# Substitutions in a minibinder against a DUF2188 protein

An arginine on a target loop stands out at this site, surrounded by acidic and hydrophobic side chains of the starting binder. The target is a DUF2188 domain-containing protein from Micrococcaceae, and the binder is a helical minibinder of 85 residues. None of these designs has been made or assayed, so all structures and binding effects are predictions.

Target sequence: MSTAPEQKAVKAYVFHVKPVEGEDEKKWDLHRIRTSKHEHFHTVQQAVAAAHEEAGTHAAHIVIHALDGHAYREYDLD

Starting design, the first running best: SKAEEAAEAILLKAFNQQVDVIAKRLLKKFGGNPSEEQVEYMVDIVLSQMIIANPGLEKFLVEEVGDRIVKKAIKRLLKELKAQQ

Modelled complex:
Amino acid sequence: MSTAPEQKAVKAYVFHVKPVEGEDEKKWDLHRIRTSKHEHFHTVQQAVAAAHEEAGTHAAHIVIHALDGHAYREYDLD
Amino acid sequence: SKAEEAAEAILLKAFNQQVDVIAKRLLKKFGGNPSEEQVEYMVDIVLSQMIIANPGLEKFLVEEVGDRIVKKAIKRLLKELKAQQ
């Protein structure tokens, strides 16, 4: 893996994938906790793939929420 | 703000009440000499579980407030890890 000189790994990658309303075709929100950044995707799978890409080689944890708002799946990537 | 301070107190109280269990989970998962990254990762997993239990708290875990909460939780968890070893 090549490293940029100024890059410092963010030490924790915990993501929530939640259904959202008001977005026509992008009904899934990806949010890394402790950030204000939200990204919307058409499918859960696309949101999870984006989380994997953001985490890179770092340990990551994914929480997927059901349509009723409760978490129904969570798992570690490493 | 008062809402931010209240959220911090709620999260840290709940974290501190279970810190002995959290420390055991961390040691079981990562061994007796966890890195700084592994400690913060466990803190964030636990805070994530608290958000699942009380979703209204999520908006308070951002930027400076979130960083302060995590720093305090890490400090408490490190103290507990030392006590258990």
């Amino acid at each position: 893996m090549s490293t940029a000189p100024e890059q410092k790994a963010v030490k924790a990658y915990v993501f929530h994938v939640k259904p959202v309303e008001g977005e026509d075709e992008k009904k899934w929100d990806l949010h890394r906790i402790r950030t204000s950044k939200h990204e919307h995707f058409h499918t859960v799978q696309q949101a999870v793939a984006a989380a994997h890409e953001e985490a890179g080689t770092h340990a990551a944890h994914i929480v997927i929420h059901a349509l009723d708002g409760h978490a129904y799946r969570e798992y570690d990537l490493d | 703000s008062k809402a931010e301070e209240a959220a911090e107190a709620i999260l840290l109280k709940a974290f501190n009440q279970q810190v002995d269990v959290i420390a055991k989970r961390l040691l079981k998962k990562f061994g007796g000499n966890p890195s700084e990254e592994q400690v913060e990762y466990m803190v964030d997993i636990v805070l994530s579980q608290m958000i699942i239990a009380n979703p209204g708290l999520e908006k308070f875990l951002v930027e400076e407030v979130g960083d302060r909460i995590v720093k305090k939780a890490i400090k408490r968890l490190l103290k507990e890890l030392k006590a258990q070893q």

## p.Ser48Tyr

Binder Ser48, on helix 2, hydrogen-bonds to target His16. What does a tyrosine do here?

Result: Predicted binding is greatly reduced, and the variant has no reliable bound pose. The ring probably needs more room than the site offers.

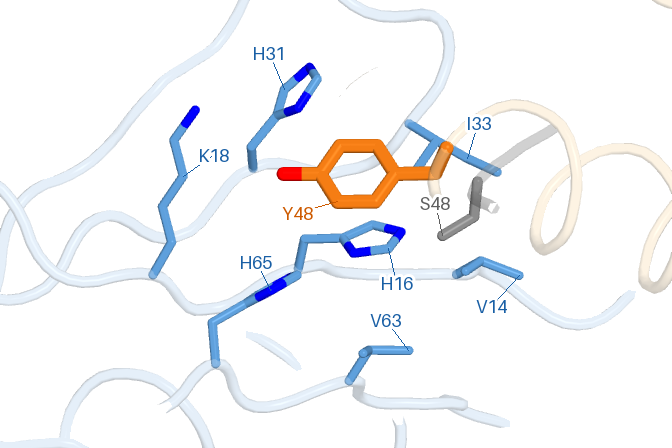
Close-up of p.Ser48Tyr, with the old side chain gray, the new one orange, and target residues including Val14, His16 and Ile33 blue. Throughout, dashed lines are the polar contacts of just the one model drawn; the text counts only contacts that most of the models share.

## p.Asp44Asn, p.Ile45Trp and p.Gly66Glu

On binder helix 2, Asp44 forms a salt bridge with target Arg34 and touches Ala12 and Ile33, while Ile45 rests against target His61. Binder Gly66, on helix 4, grazes Arg34. How do these substitutions fare together?

Result: They are predicted to destabilize the complex severely, leaving its geometry uncertain. Lost charge pairing or added bulk could be responsible, but neither is isolated.

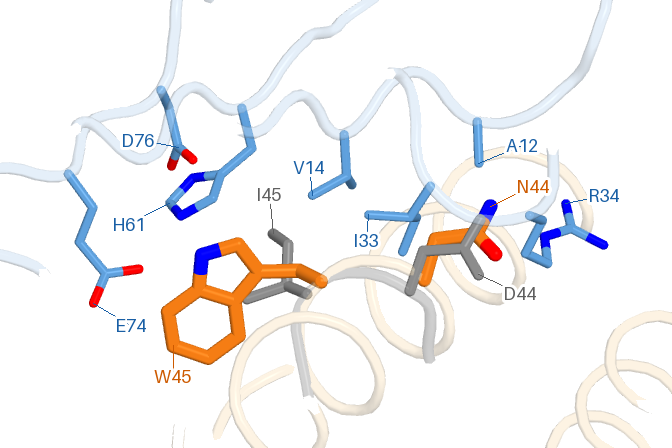
The p.Asp44Asn and p.Ile45Trp substitutions, overlaid on the earlier pose near target Arg34 and His61.

## p.Ile51Gln

Binder Ile51, on helix 2, makes no lasting target contact. Does a polar replacement matter?

Result: Predicted affinity is far lower, with no dependable pose. The starting contacts do not explain this.

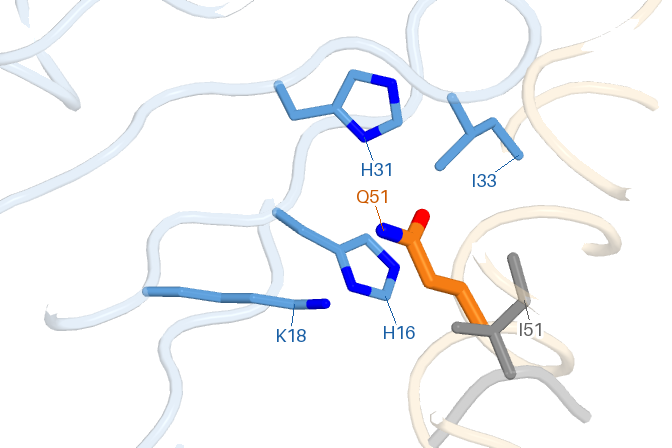
The p.Ile51Gln substitution, overlaid on the earlier pose near target His31 and Ile33.

## p.Val70Leu

Binder Val70, on helix 4, lies against target Arg34. What follows from a slightly longer side chain?

Result: Leucine is predicted to be strongly deleterious, and the binder's placement becomes unclear. It may crowd the arginine or the binder's own helices.

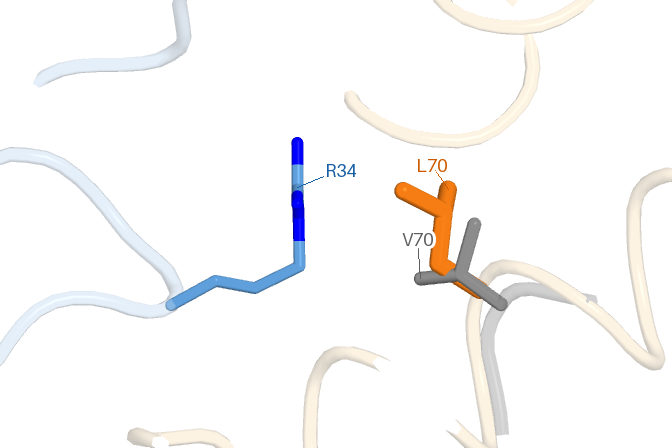
The p.Val70Leu substitution beside target Arg34.

## p.Tyr41Ala, p.Asp44Glu and p.Ile45Lys

Binder Tyr41, on helix 2, covers target Ala59, Ala60 and His61 and hydrogen-bonds to Asp76 and the Ala60 backbone. Binder Asp44 pairs with target Arg34, and Ile45 meets target His61. What if all three change?

Result: Predicted binding is sharply reduced, and no clear pose emerges. Losing the aromatic ring is a plausible cause, though the effects cannot be separated here.

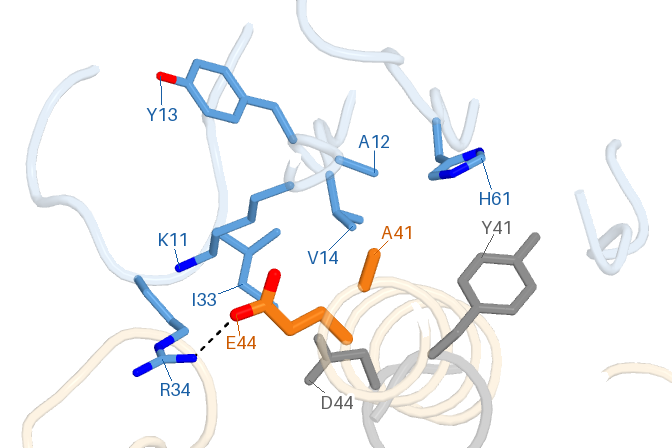
The p.Asp44Glu and p.Tyr41Ala substitutions with target Ala12, Arg34 and His61.

## p.Asp44Glu

Binder Asp44 sits against target Ala12 and Ile33 while pairing with Arg34. How does lengthening this acid alone affect the design?

Result: Glutamate is predicted to diminish binding greatly, with no trustworthy pose. Since charge is preserved, side-chain length seems to matter in this background.

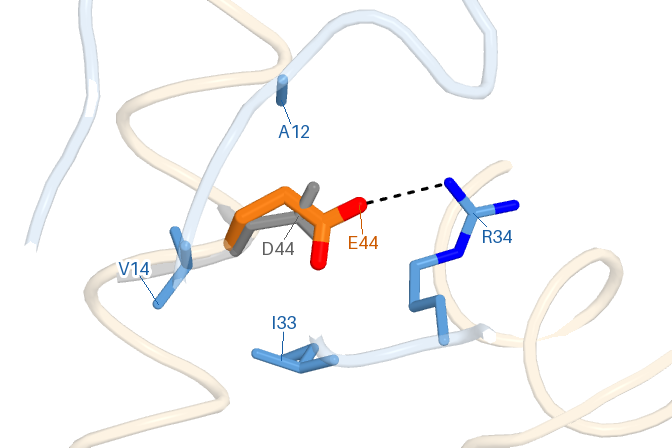
The p.Asp44Glu substitution with target Ala12, Val14, Ile33 and Arg34.

## p.Tyr41Phe

Binder Tyr41 combines packing against target Ala59 through His61 with hydrogen bonds to Ala60 and Asp76. What happens without its hydroxyl?

Result: Predicted affinity is higher, and this variant becomes the running best. Phe41 gives up the hydrogen bonds, keeps the packing and also reaches target Ala12 and Val14. A nonpolar ring probably settles better among these small hydrophobic residues.

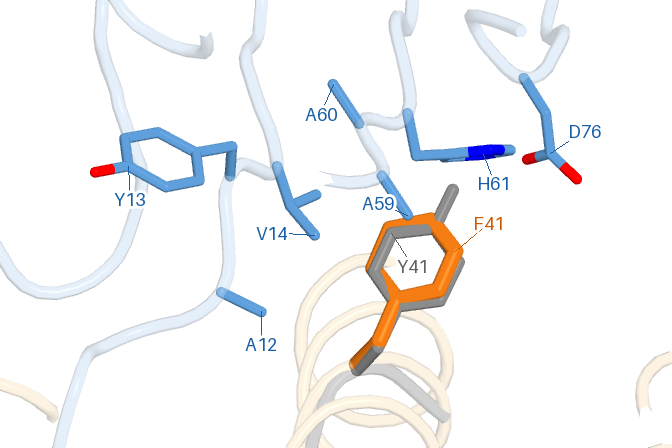
The p.Tyr41Phe substitution with target Ala12, Val14, Ala59, Ala60 and His61.

## p.Ile45Lys

Binder Ile45 leans on target His61. With Phe41 in place, what does lysine do?

Result: It is predicted to stabilize the complex and is carried forward. Lys45 still touches His61 and adds a salt bridge to target Asp76, suggesting that its carbon chain stands in for isoleucine while its tip supplies a matching charge. Elsewhere, binder Gln49 gains a hydrogen bond to target Glu74, and binder Ile51 now meets target Ile33.

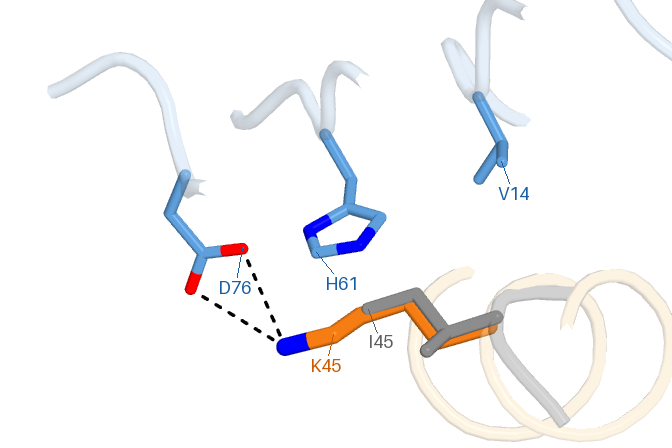
The p.Ile45Lys substitution with target Val14, His61 and Asp76.

## p.Asp44Glu alongside Phe41 and Lys45

Binder Asp44 now hydrogen-bonds to the backbone of target Ala12, in addition to its earlier contacts. How does glutamate fare in this setting?

Result: Predicted binding is reduced, so aspartate stays. Glu44 keeps the Arg34 salt bridge but loses the backbone bond and its packing against Ile33 and Arg34. Binder Glu40 takes over that bond, and Phe41 trades target Val14 for Asp76. Binder Lys29 and Glu37 lose their links to target Asp76 and His58, respectively. The longer acid appears to shift the interface at a net cost.

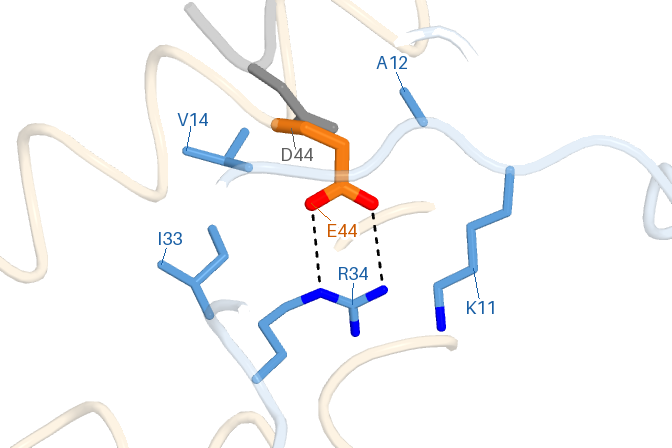
The p.Asp44Glu substitution with target Lys11, Ala12, Ile33 and Arg34.

## p.Lys45Tyr

Binder Lys45 touches target His61 and pairs with Asp76. What is the effect of an aromatic residue here?

Result: Predicted affinity is much lower, and the pose is unresolved. Uncharged isoleucine is tolerated here, so ring bulk probably matters beyond the lost salt bridge.

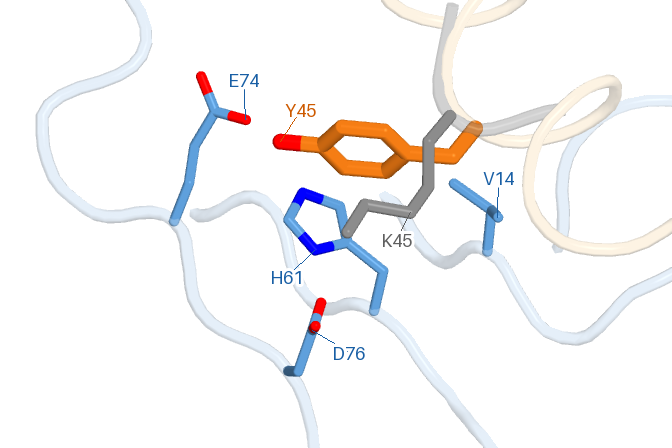
The p.Lys45Tyr substitution, overlaid on the earlier pose near target His61 and Asp76.

## p.Glu37Trp

Binder Glu37, on helix 2, hydrogen-bonds to target His58. How does tryptophan compare?

Result: The substitution is predicted to be highly deleterious. Trp37 lies against target Ala12 and Ala59 instead, while binder Phe41 loses Ala59 and binder Ile51 loses target Ile33. The indole may compete with Phe41 for the same surface.

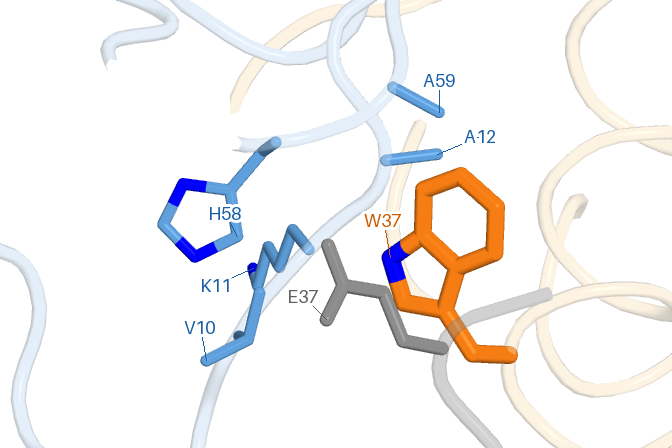
The p.Glu37Trp substitution with target Ala12, His58 and Ala59.

## p.Asp67Tyr

Binder Asp67, on helix 4, forms salt bridges with target Lys11 and Arg34. What does exchanging it for tyrosine do?

Result: The exchange is predicted to destabilize the complex greatly, and no convincing pose remains. A neutral ring presumably cannot replace an acid beside these basic residues.

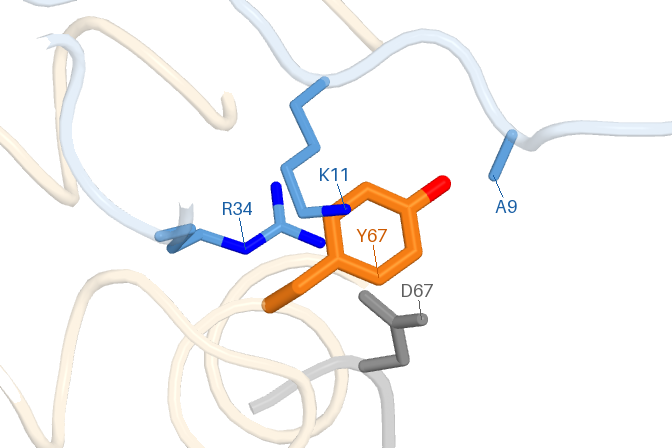
The p.Asp67Tyr substitution, overlaid on the earlier pose near target Lys11 and Arg34.

## p.Asp44Glu, p.Gln49Arg and p.Ile52Thr

Along binder helix 2, Asp44 engages target Ala12, Ile33 and Arg34; Gln49 hydrogen-bonds to target Glu74; and Ile52 contacts target His16, Val63 and Ala71. What is their combined replacement worth?

Result: The combination is predicted to boost binding and becomes the running best. Arg49 forms a salt bridge with Glu74, Thr52 touches target His65, and Glu44 retains only its Arg34 salt bridge. Contacts at binder Lys29, Glu37, Glu40 and Phe41 shift as in the previous p.Asp44Glu variant. Because that substitution alone is unfavorable, the gain likely depends on Arg49, Thr52 or both.

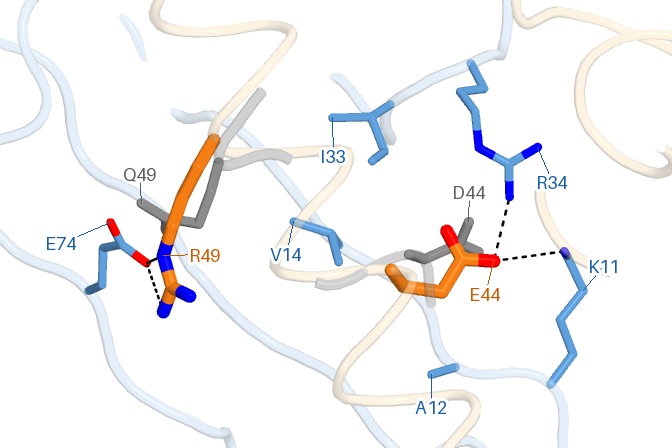
The p.Asp44Glu and p.Gln49Arg substitutions with target Ala12, Arg34 and Glu74.

## p.Glu36Asp, p.Phe41Lys and p.Leu61Trp

Binder Glu36, on helix 2, has no persistent target contact. Binder Phe41 touches target Ala12, Ala59 through His61, and Asp76, while Leu61 on helix 3 adjoins target Arg34. How does this set perform?

Result: Predicted binding is far weaker, without a well-defined pose. Placing a charge on the alanine-rich patch may be costly, although the other substitutions could contribute.

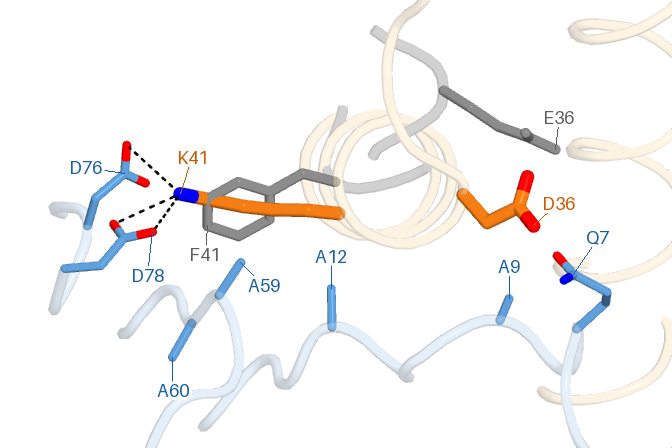
The p.Phe41Lys and p.Glu36Asp substitutions with target Ala12, Ala59, Ala60 and Asp76.

## p.Leu47Lys

Binder Leu47, on helix 2, only brushes target Arg34. What does a positive charge do here?

Result: It is predicted to diminish binding steeply, leaving the binder's position uncertain. So slight a contact explains little, but lysine might repel Arg34 or disturb the binder's core.

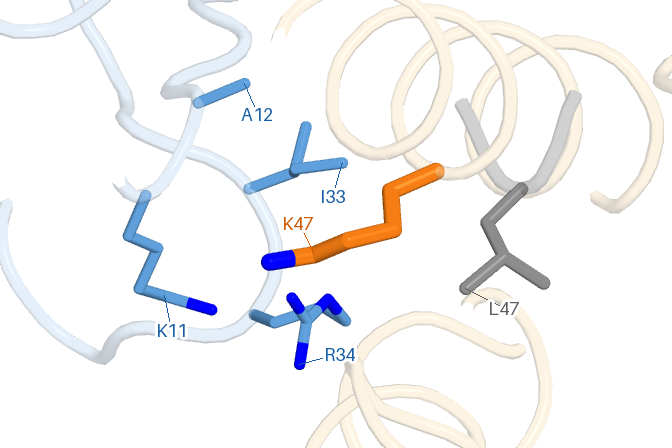
The p.Leu47Lys substitution, overlaid on the earlier pose near target Ile33 and Arg34.

## p.Glu37Asp, p.Lys45Arg and p.Leu61Tyr

Binder Glu37 now skims target Ala9 and Val10, Lys45 engages target His61 and Asp76, and Leu61 meets target Arg34. What comes of substitutions that preserve every charge?

Result: Predicted affinity is much lower, with no reliable arrangement of the partners. Shape is the likely issue, but the responsible position is unknown.

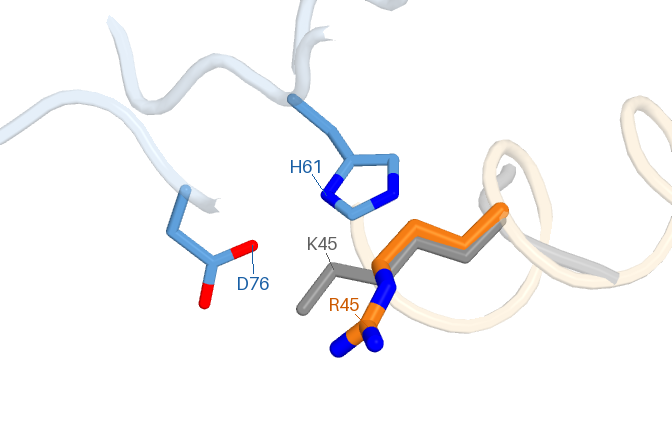
The p.Lys45Arg substitution with target His61 and Asp76.

## p.Glu40Leu, p.Lys45Asn and p.Val70Asn

Binder Glu40, on helix 2, lies along target Lys11 and Ala12 and hydrogen-bonds to the latter's backbone. Binder Lys45 pairs with target Asp76, and Val70 now lightly contacts target Arg34. How does this variant compare?

Result: It is predicted to be strongly deleterious and yields no settled pose. Asparagine cannot preserve the Asp76 salt bridge, which may be part of the reason.

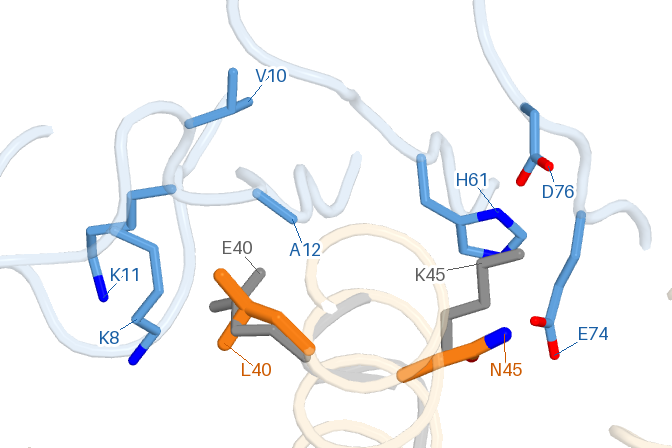
The p.Lys45Asn and p.Glu40Leu substitutions, overlaid on the earlier pose near target Lys11, Ala12, His61 and Asp76.

## The final design

The overall best carries p.Tyr41Phe, p.Asp44Glu, p.Ile45Lys, p.Gln49Arg and p.Ile52Thr, and its predicted binding is greatly improved over the start.

Final sequence: SKAEEAAEAILLKAFNQQVDVIAKRLLKKFGGNPSEEQVEFMVEKVLSRMITANPGLEKFLVEEVGDRIVKKAIKRLLKELKAQQ

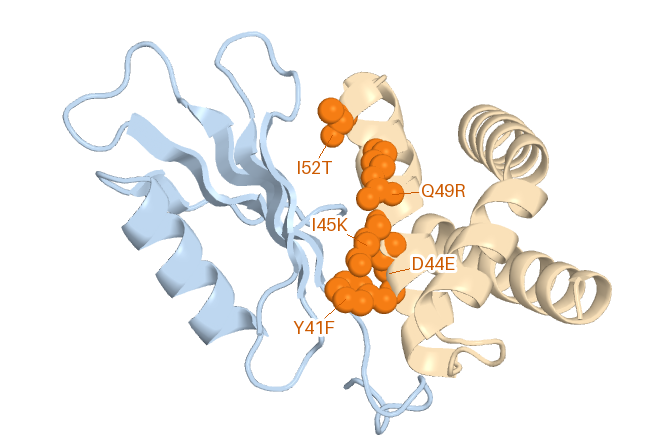
The whole final complex, with the target pale blue, the binder pale orange and side chains that differ from the start as orange spheres.

## What this target wants from a binder

The predictions favor an interface carried by binder helix 2. The clearest preferences are phenylalanine at position 41, against the target's alanines and His61, and lysine at 45, reaching target Asp76. Arginine at 49, facing target Glu74, and threonine at 52 are supported only in combination. A small polar residue suits position 48, beside target His16.

Around target Arg34, the favored designs keep acids at binder positions 44 and 67 and aliphatic residues at 61 and 62. Glutamate at 44 is favored only in company with Arg49 and Thr52.

The predictions argue against bulky aromatics at binder positions 37, 45, 48 and 67. They also disfavor lysine at 47, glutamine at 51 and leucine at 70, so a residue with little target contact is not necessarily free to change.